Interviewer: The target is a bacterial flavin reductase like domain-containing protein: MQRKGNYSEAILTKYPEQVVIAMAKDASGKPNPITLGWTMITSGTPPMMAISVGRTRHSLEAIRGAGEFVIAFPSEDMADEALFYGTKSGRDMDKLKEFGAETVPAEKIDCVLLANAVANFECVLRAELTTGDHVIFAGEIVASHVNAQGKRRLYTLGSGYKMGGVSAKDE

The starting nanobody, numbered sequentially along its chain, is: QVQLVESGGGLVQAEGSLRLSCLVSGDEADDGTVGWYRQAPGKQREFVARIFALGEVSYADSVRGRFTISKDNSKKTLYLQMGSLQPEDTAVYYCRLLEGLRYWGQGTQVTVSS

Structure prediction before any mutation:
């Protein structure tokens, strides 16, 4: 039986939600990370992935200006790091340095990879679409990296940035 | 290899117009995202405008409504039509092709006098 609810009530049922960290160098040349839940695979051939970024965010300016970005799948042990990138502005600080992130240079694009992530995808911006108060950036994946240690992925499990891993049935 | 050659820069009075051209030659020129960046004296290079391979365009907020990017694939030429120019638009303008490798032109000077 369905009952009428408002949007804010209904949308809370989305959890668990995937988490990504998007990174692009800003105008000062500083890699700027932002934690997002609004992401999707948009193509298999070529491989493409999209992220939705708020229109007033420093990260939107960085992604649009650079024209290339990294999407990282954070590991379940990166919850504090993901929270930091999602709640602080890169306008005021170098978020990677402030957190003490372990990074390595990207292979194809001018950016960095998060060493502790489950995977990193190097993306070249191919399209954008304004959708209300956000812009969707679609990127073609030009290089892919997988953590050698078989780490499990971080999710948002509930409102208030409750983050953690999930287990498959019979784990 | 890809080569990018900018032209069309010069001196123009405020509120004036100028059209920049960028000849894009080489093996990968037709498939990439192309755009314009600029660097004013003492400032970092900044994004101006971009046209994606499928034709969608994007502009920096500072030039939206005043500048128009376009390309002519038969001439392998990228254009930037600059209108309502202000002294703050004074910079060296660079053409860029973004294809895995990053290609830059040599730049063309635009000077807007008040």
């Amino acid at each position: 039986m369905q009952r009428k609810g408002n949007y804010s009530e209904a949308i809370l049922t989305k959890y668990p939600e995937q988490v990504v960290i998007a990174m692009a160098k800003d105008a000062s040349g500083k890699p700027n990370p932002i934690t997002l839940g609004w992401t999707m695979i948009t193509s298999g051939t070529p491989p493409m992935m999209a992220i939705s970024v708020g229109r007033t965010r420093h990260s939107l300016e960085a992604i649009r200006g650079a024209g290339e970005f990294v999407i990282a799948f954070p590991s379940e042990d990166m919850a504090d790091e993901a929270l930091f990138y999602g709640t602080k502005s890169g306008r005021d600080m170098d978020k990677l340095k402030e957190f003490g992130a372990e990074t390595v240079p990207a292979e194809k694009i001018d950016c960095v990879l998060l060493a502790n992530a489950v995977a990193n995808f190097e993306c070249v911006l191919r399209a954008e679409l304004t959708t209300g108060d956000h812009v969707i950036f679609a990127g073609e994946i030009v290089a892919s990296h997988v953590n050698a240690q078989g780490k499990r992925r971080l999710y948002t499990l509930g409102s208030g940035y409750k983050m953690g891993g999930v287990s498959a049935k019979d784990e | 290899q890809v080569q990018l050659v900018e032209s069309g820069g010069g001196l123009v009075q405020a509120e004036g117009s100028l059209r920049l051209s960028c000849l894009v030659s080489g093996d990968e020129a037709d498939d990439g995202t192309v755009g314009w960046y600029r660097q004013a004296p003492g400032k970092q290079r900044e994004f101006v405008a971009r046209i994606f391979a499928l034709g969608e365009v994007s502009y920096a907020d500072s030039v939206r409504g005043r500048f128009t990017i376009s390309k002519d694939n038969s001439k392998k030429t990228l254009y930037l039509q600059m209108g309502s120019l202000q002294p703050e638009d004074t910079a060296v303008y660079y053409c860029r092709l973004l294809e895995g490798l990053r290609y830059w032109g040599q730049g063309t000077q635009v000077t807007v006098s008040s």

Nothing here is measured; all structures and effects on binding are a model's predictions.

What happens with L98K, in the binder's CDR3?

Designer: It is predicted to bind about as tightly as the starting design, which remains the reference. L98 rests against target G67 and V124, whereas lysine finds no lasting partner. Binder E56 also loses its hydrogen bond to the target's E128 backbone, and binder R102 its salt bridge to target E68. The contacts don't explain why these losses cost so little.

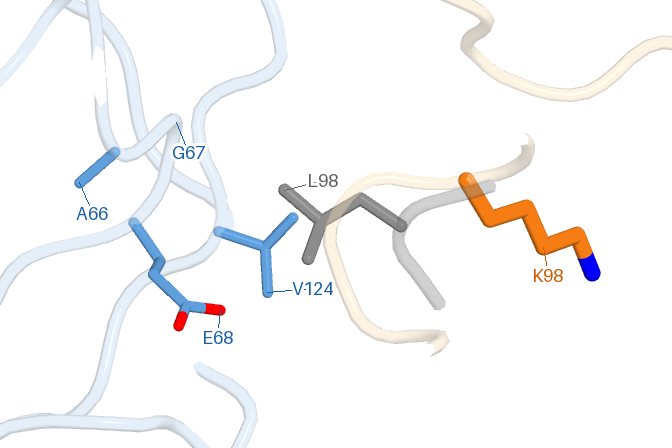
L98K near target G67 and V124, with the old side chain gray, the new one orange and target residues blue. Throughout, dashed lines are the polar contacts of just the one model drawn; the text goes by what most predictions agree on, which may be fewer bonds.

Interviewer: And E99G, next along the loop?

Designer: This design is predicted to bind more tightly and becomes the reference. The salt bridge from E99 to target R126 goes, and glycine only grazes target V124 and R126. Binder L98 gains a backbone hydrogen bond to R126, though it leaves V124, and the binder's E56 bond is lost. Glycine's flexibility may let the main chain approach R126 more favorably.

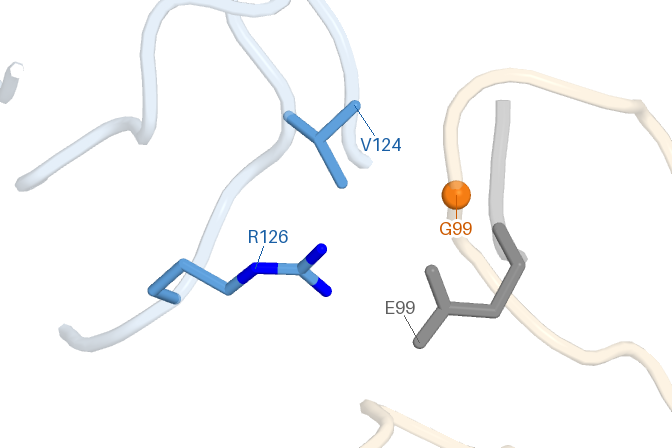
E99G beside target V124 and R126.

Interviewer: The next step pairs substitutions in CDR2 and CDR3. What does A53P/R102S do?

Designer: The pair is predicted to bind much more tightly, so both join G99 in the reference. A53 has no stable contact, but proline lies against target R126. Serine gives up R102's contact with target D110. Elsewhere, binder L98 returns to target V124, the G99 backbone hydrogen-bonds to R126, and binder S58 loses its bond to target R64. Proline may stiffen CDR2 usefully, but neither substitution can be credited alone.

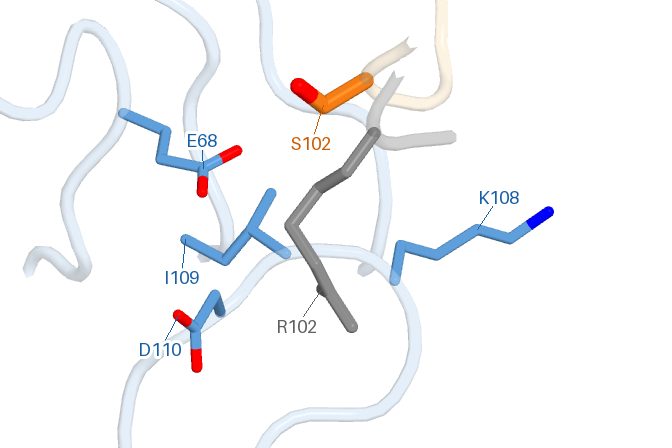
R102S with target E68, K108, I109 and D110.

Interviewer: How about T33E, in CDR1?

Designer: It is predicted to bind far more weakly, and T33 stays. In the reference, this threonine hydrogen-bonds to the target's L125 backbone and to R126. With glutamate, the model cannot place the binder reliably. A negative charge near arginine sounds attractive, but glutamate is longer and lacks the hydroxyl donor, so it probably fits this spot poorly.

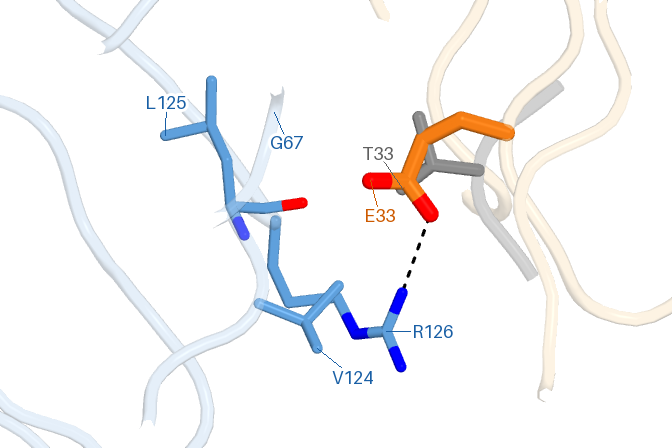
T33E near target V124, L125 and R126.

Interviewer: What does R96E do in CDR3?

Designer: That variant is predicted to bind much more weakly than the reference. R96 donates a hydrogen bond to the backbone of target A66 and forms a salt bridge with target E68. The variant has no dependable bound structure, but glutamate cannot donate that bond and would presumably repel E68.

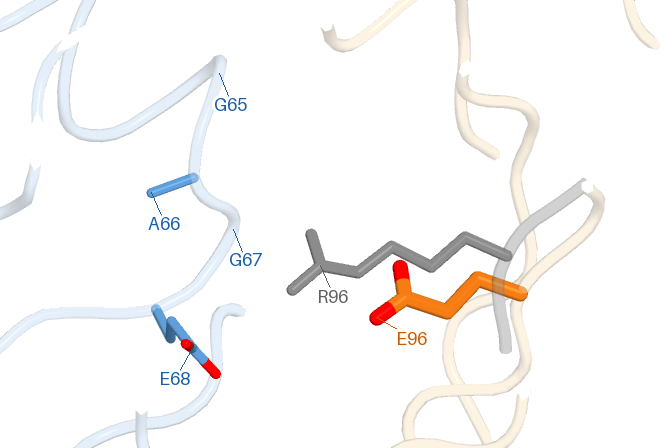
R96E alongside target G65, A66, G67 and E68.

Interviewer: And L98Q, in the same loop?

Designer: With glutamine the design is predicted to bind more tightly, making it the new reference. Q98 keeps leucine's contact with target V124 and its main-chain bond to target R126. At target G67, simple packing becomes a hydrogen bond to the backbone. A neutral amide seems suited to exposed backbone beside a nonpolar side chain. Lysine, tried on the starting design, makes no such bond, so polarity alone is probably not enough.

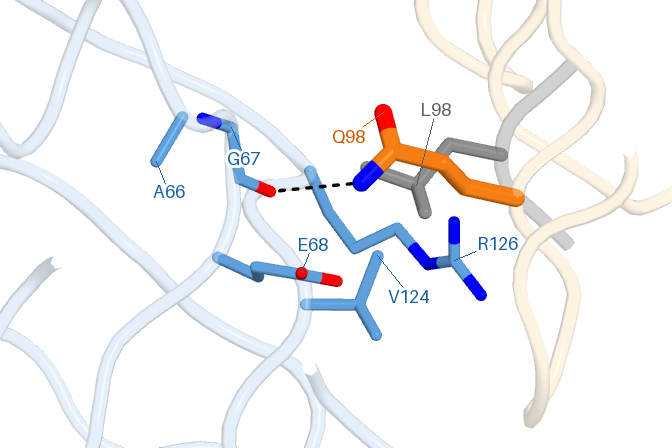
L98Q with target G67, V124 and R126.

Interviewer: What comes of R50S, in CDR2?

Designer: It is predicted to bind far more weakly and is set aside. R50 hydrogen-bonds to the backbone of target R64, while serine makes no persistent contact. Serine can donate a hydrogen bond too, but is probably too short to span the gap.

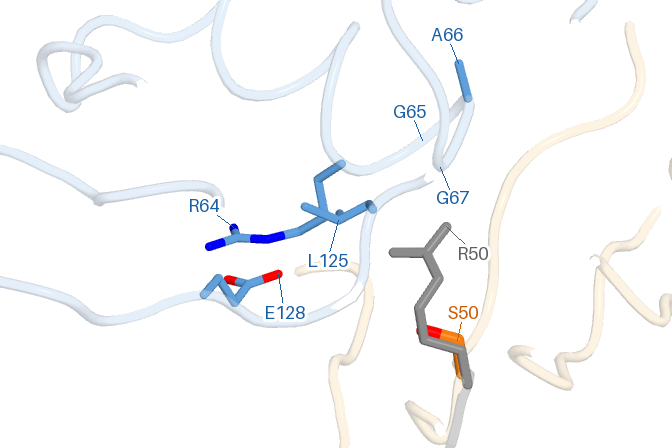
R50S near target R64, G65 and E128.

Interviewer: Back in CDR3, how does R96T fare?

Designer: Threonine is predicted to make the design bind more weakly, so the reference keeps R96. The links to target A66 and E68 from this position vanish. Binder Q98 shifts its hydrogen bond from the target's G67 backbone to that of A66, and leaves V124. The penalty is smaller than with glutamate, perhaps because threonine is uncharged and Q98 partly fills in.

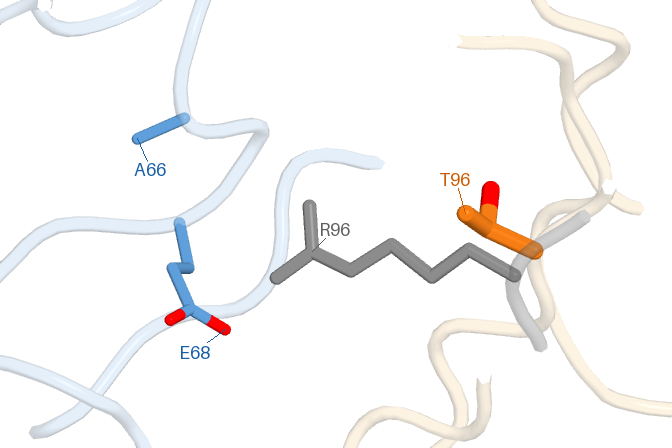
R96T beside target A66 and E68.

Interviewer: What about glutamine at binder position 50, R50Q?

Designer: This is predicted to bind much more weakly. Arginine's bond to the target's R64 backbone gives way to a complex too uncertain to interpret. Glutamine is longer than serine and also a donor, but it may still lack the necessary reach or positive charge.

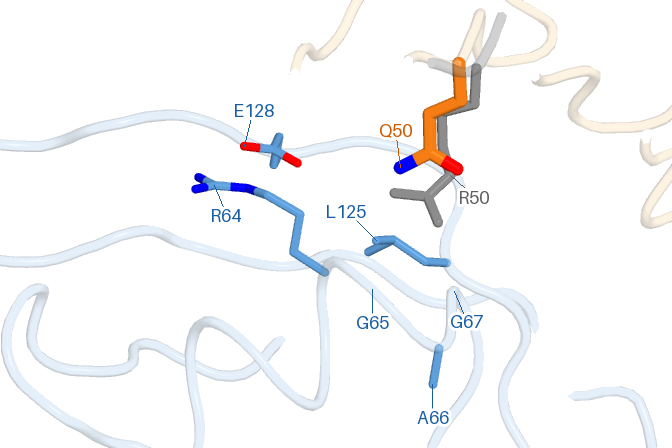
R50Q with target R64, G65 and E128.

Interviewer: Also in CDR2, what is the effect of F52I?

Designer: The design is predicted to bind far more weakly, and F52 is retained. Its ring lies along target L125, R126, A127 and E128. Isoleucine still meets R126 and A127 but loses both ends of that stretch. A smaller, branched side chain apparently cannot cover the strand as a flat ring does.

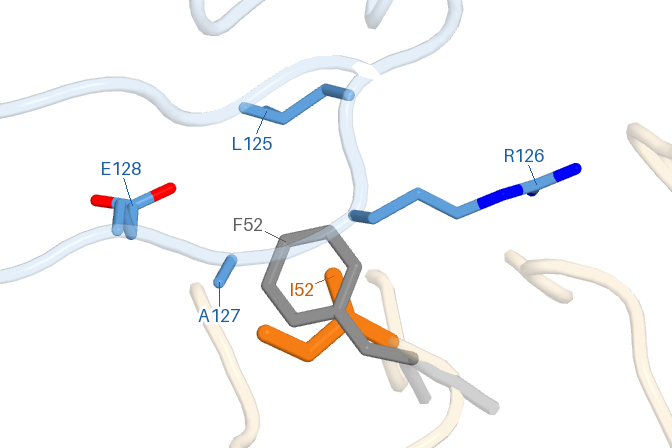
F52I against target L125, R126, A127 and E128.

Interviewer: And the aromatic substitution F52W?

Designer: It too is predicted to bind much more weakly. Where phenylalanine has a defined seat on the target strand, tryptophan yields no trustworthy arrangement. Its larger ring system may not fit, which suggests that size matters as well as aromatic character.

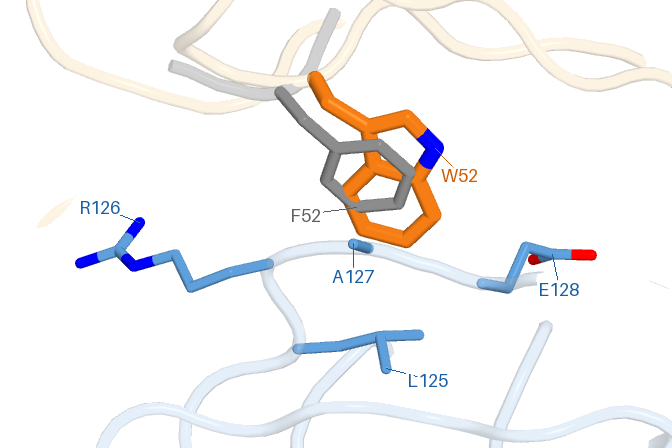
F52W beside target residues L125 through E128.

Interviewer: What does F52S/G100W do, across CDR2 and CDR3?

Designer: Together they give a design predicted to bind far more weakly, and neither is kept. In the reference, F52 covers the strand while G100 only brushes target K108, V124 and V142. The variant's placement is uncertain. Serine removes the ring, and tryptophan could crowd the loop, but this step cannot separate their effects.

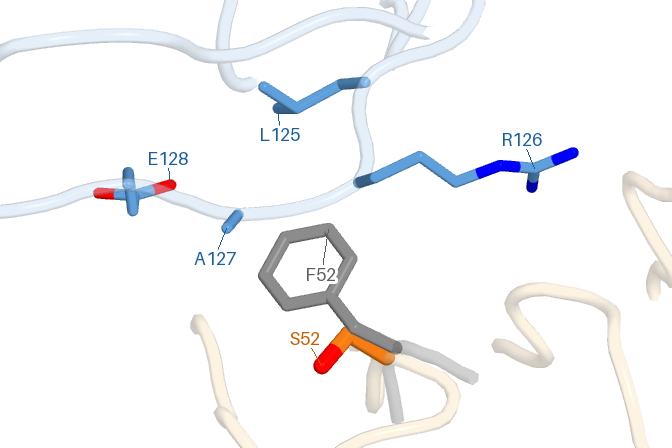
F52S with target residues L125 through E128.

Interviewer: How does R50L compare with the reference?

Designer: It is predicted to bind much more weakly, and the model settles on no convincing complex. Leucine's side chain cannot replace arginine's hydrogen bond to the target's R64 backbone. Taken with serine and glutamine, this points to a need for a long, positively charged donor.

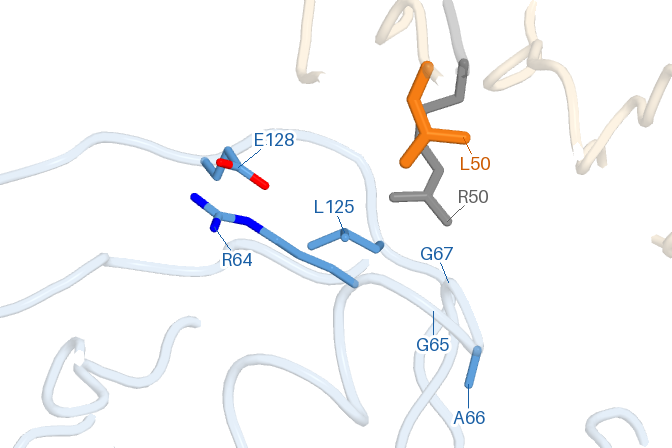
R50L near target R64, G65 and L125.

Interviewer: And F52L/G99Y, again in CDR2 and CDR3?

Designer: This pair is predicted to bind far more weakly, leaving the reference as it is. Neither new side chain can be located with confidence. Leucine may cover less of the target strand than F52, and tyrosine may disturb the shape that lets the G99 backbone bond to target R126. Either or both could be responsible.

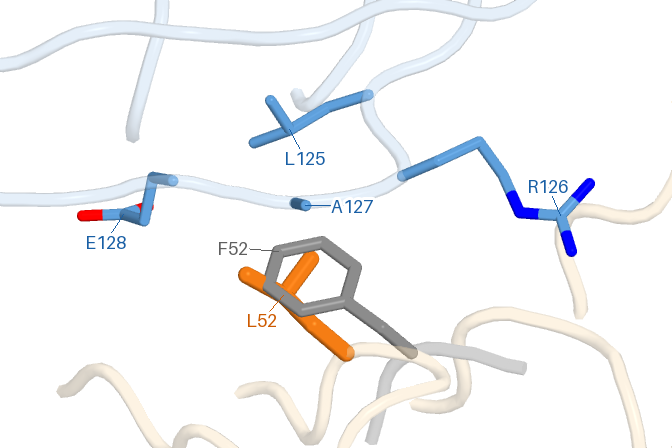
F52L alongside target L125, R126, A127 and E128.

Interviewer: What happens with F52R?

Designer: The arginine variant is predicted to bind much more weakly. One might imagine it pairing with target E128, but no reliable structure emerges to support that. A flexible, charged chain is probably a poor replacement for the ring lying across target L125 to E128.

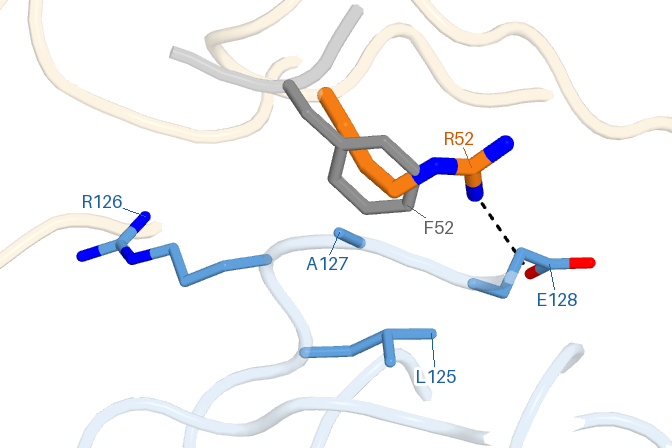
F52R near target residues L125 through E128.

Interviewer: And G32D, in CDR1?

Designer: Predicted binding is essentially unchanged, so the reference keeps G32. Glycine and aspartate both make only glancing contact with target R126. The added charge forms no salt bridge, perhaps because this position sits at the rim of the interface.

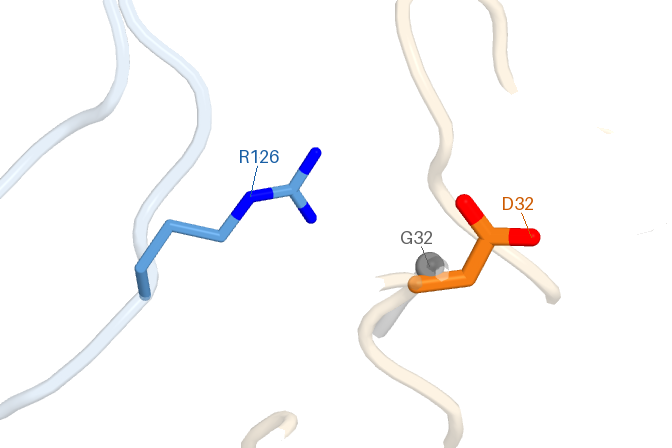
G32D beside target R126.

Interviewer: Which design comes out best overall?

Designer: The one carrying A53P/L98Q/E99G/R102S. It is predicted to bind far more tightly than the start, and its interface is modelled with confidence.

Its sequence is: QVQLVESGGGLVQAEGSLRLSCLVSGDEADDGTVGWYRQAPGKQREFVARIFPLGEVSYADSVRGRFTISKDNSKKTLYLQMGSLQPEDTAVYYCRLQGGLSYWGQGTQVTVSS

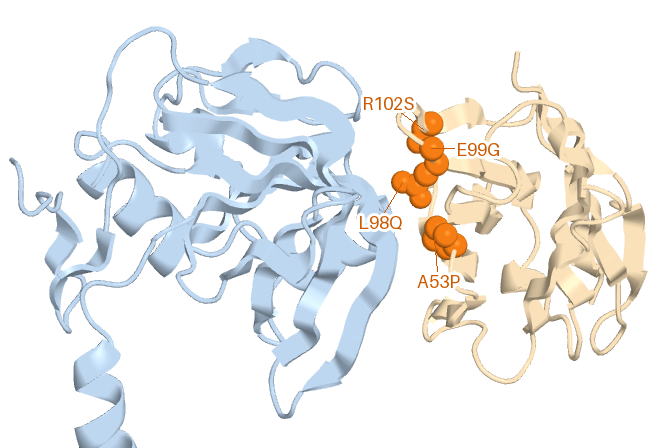
The whole final complex, with the target pale blue, the binder pale orange and the side chains that differ from the start as orange spheres.

Interviewer: What does this target want from a binder?

Designer: The predictions favor hydrogen bonds to its backbone from R64 to G67, where a helix runs into a loop. Binder R50 meets target R64, Y37 meets G65, R96 meets A66 and Q98 meets G67. Arginine is preferred at 50, and at 96, where it also pairs with target E68. A neutral amide suits 98.

Along the target strand from V124 to E128, they favor phenylalanine at binder position 52, the small hydroxyl-bearing threonine at 33, and glycine at 99, with the CDR3 backbone bonding to target R126. Proline at 53 also lies against R126, though its benefit is seen only together with serine at 102. Binder Q44, F47 and L101 add packing, but like Y37 they are untested.

The predictions argue against shortening either key arginine, putting glutamate at 33 or 96, or trading F52 for a smaller, larger or charged side chain. Around target R126, they favor close fit and hydrogen bonds over an acidic partner.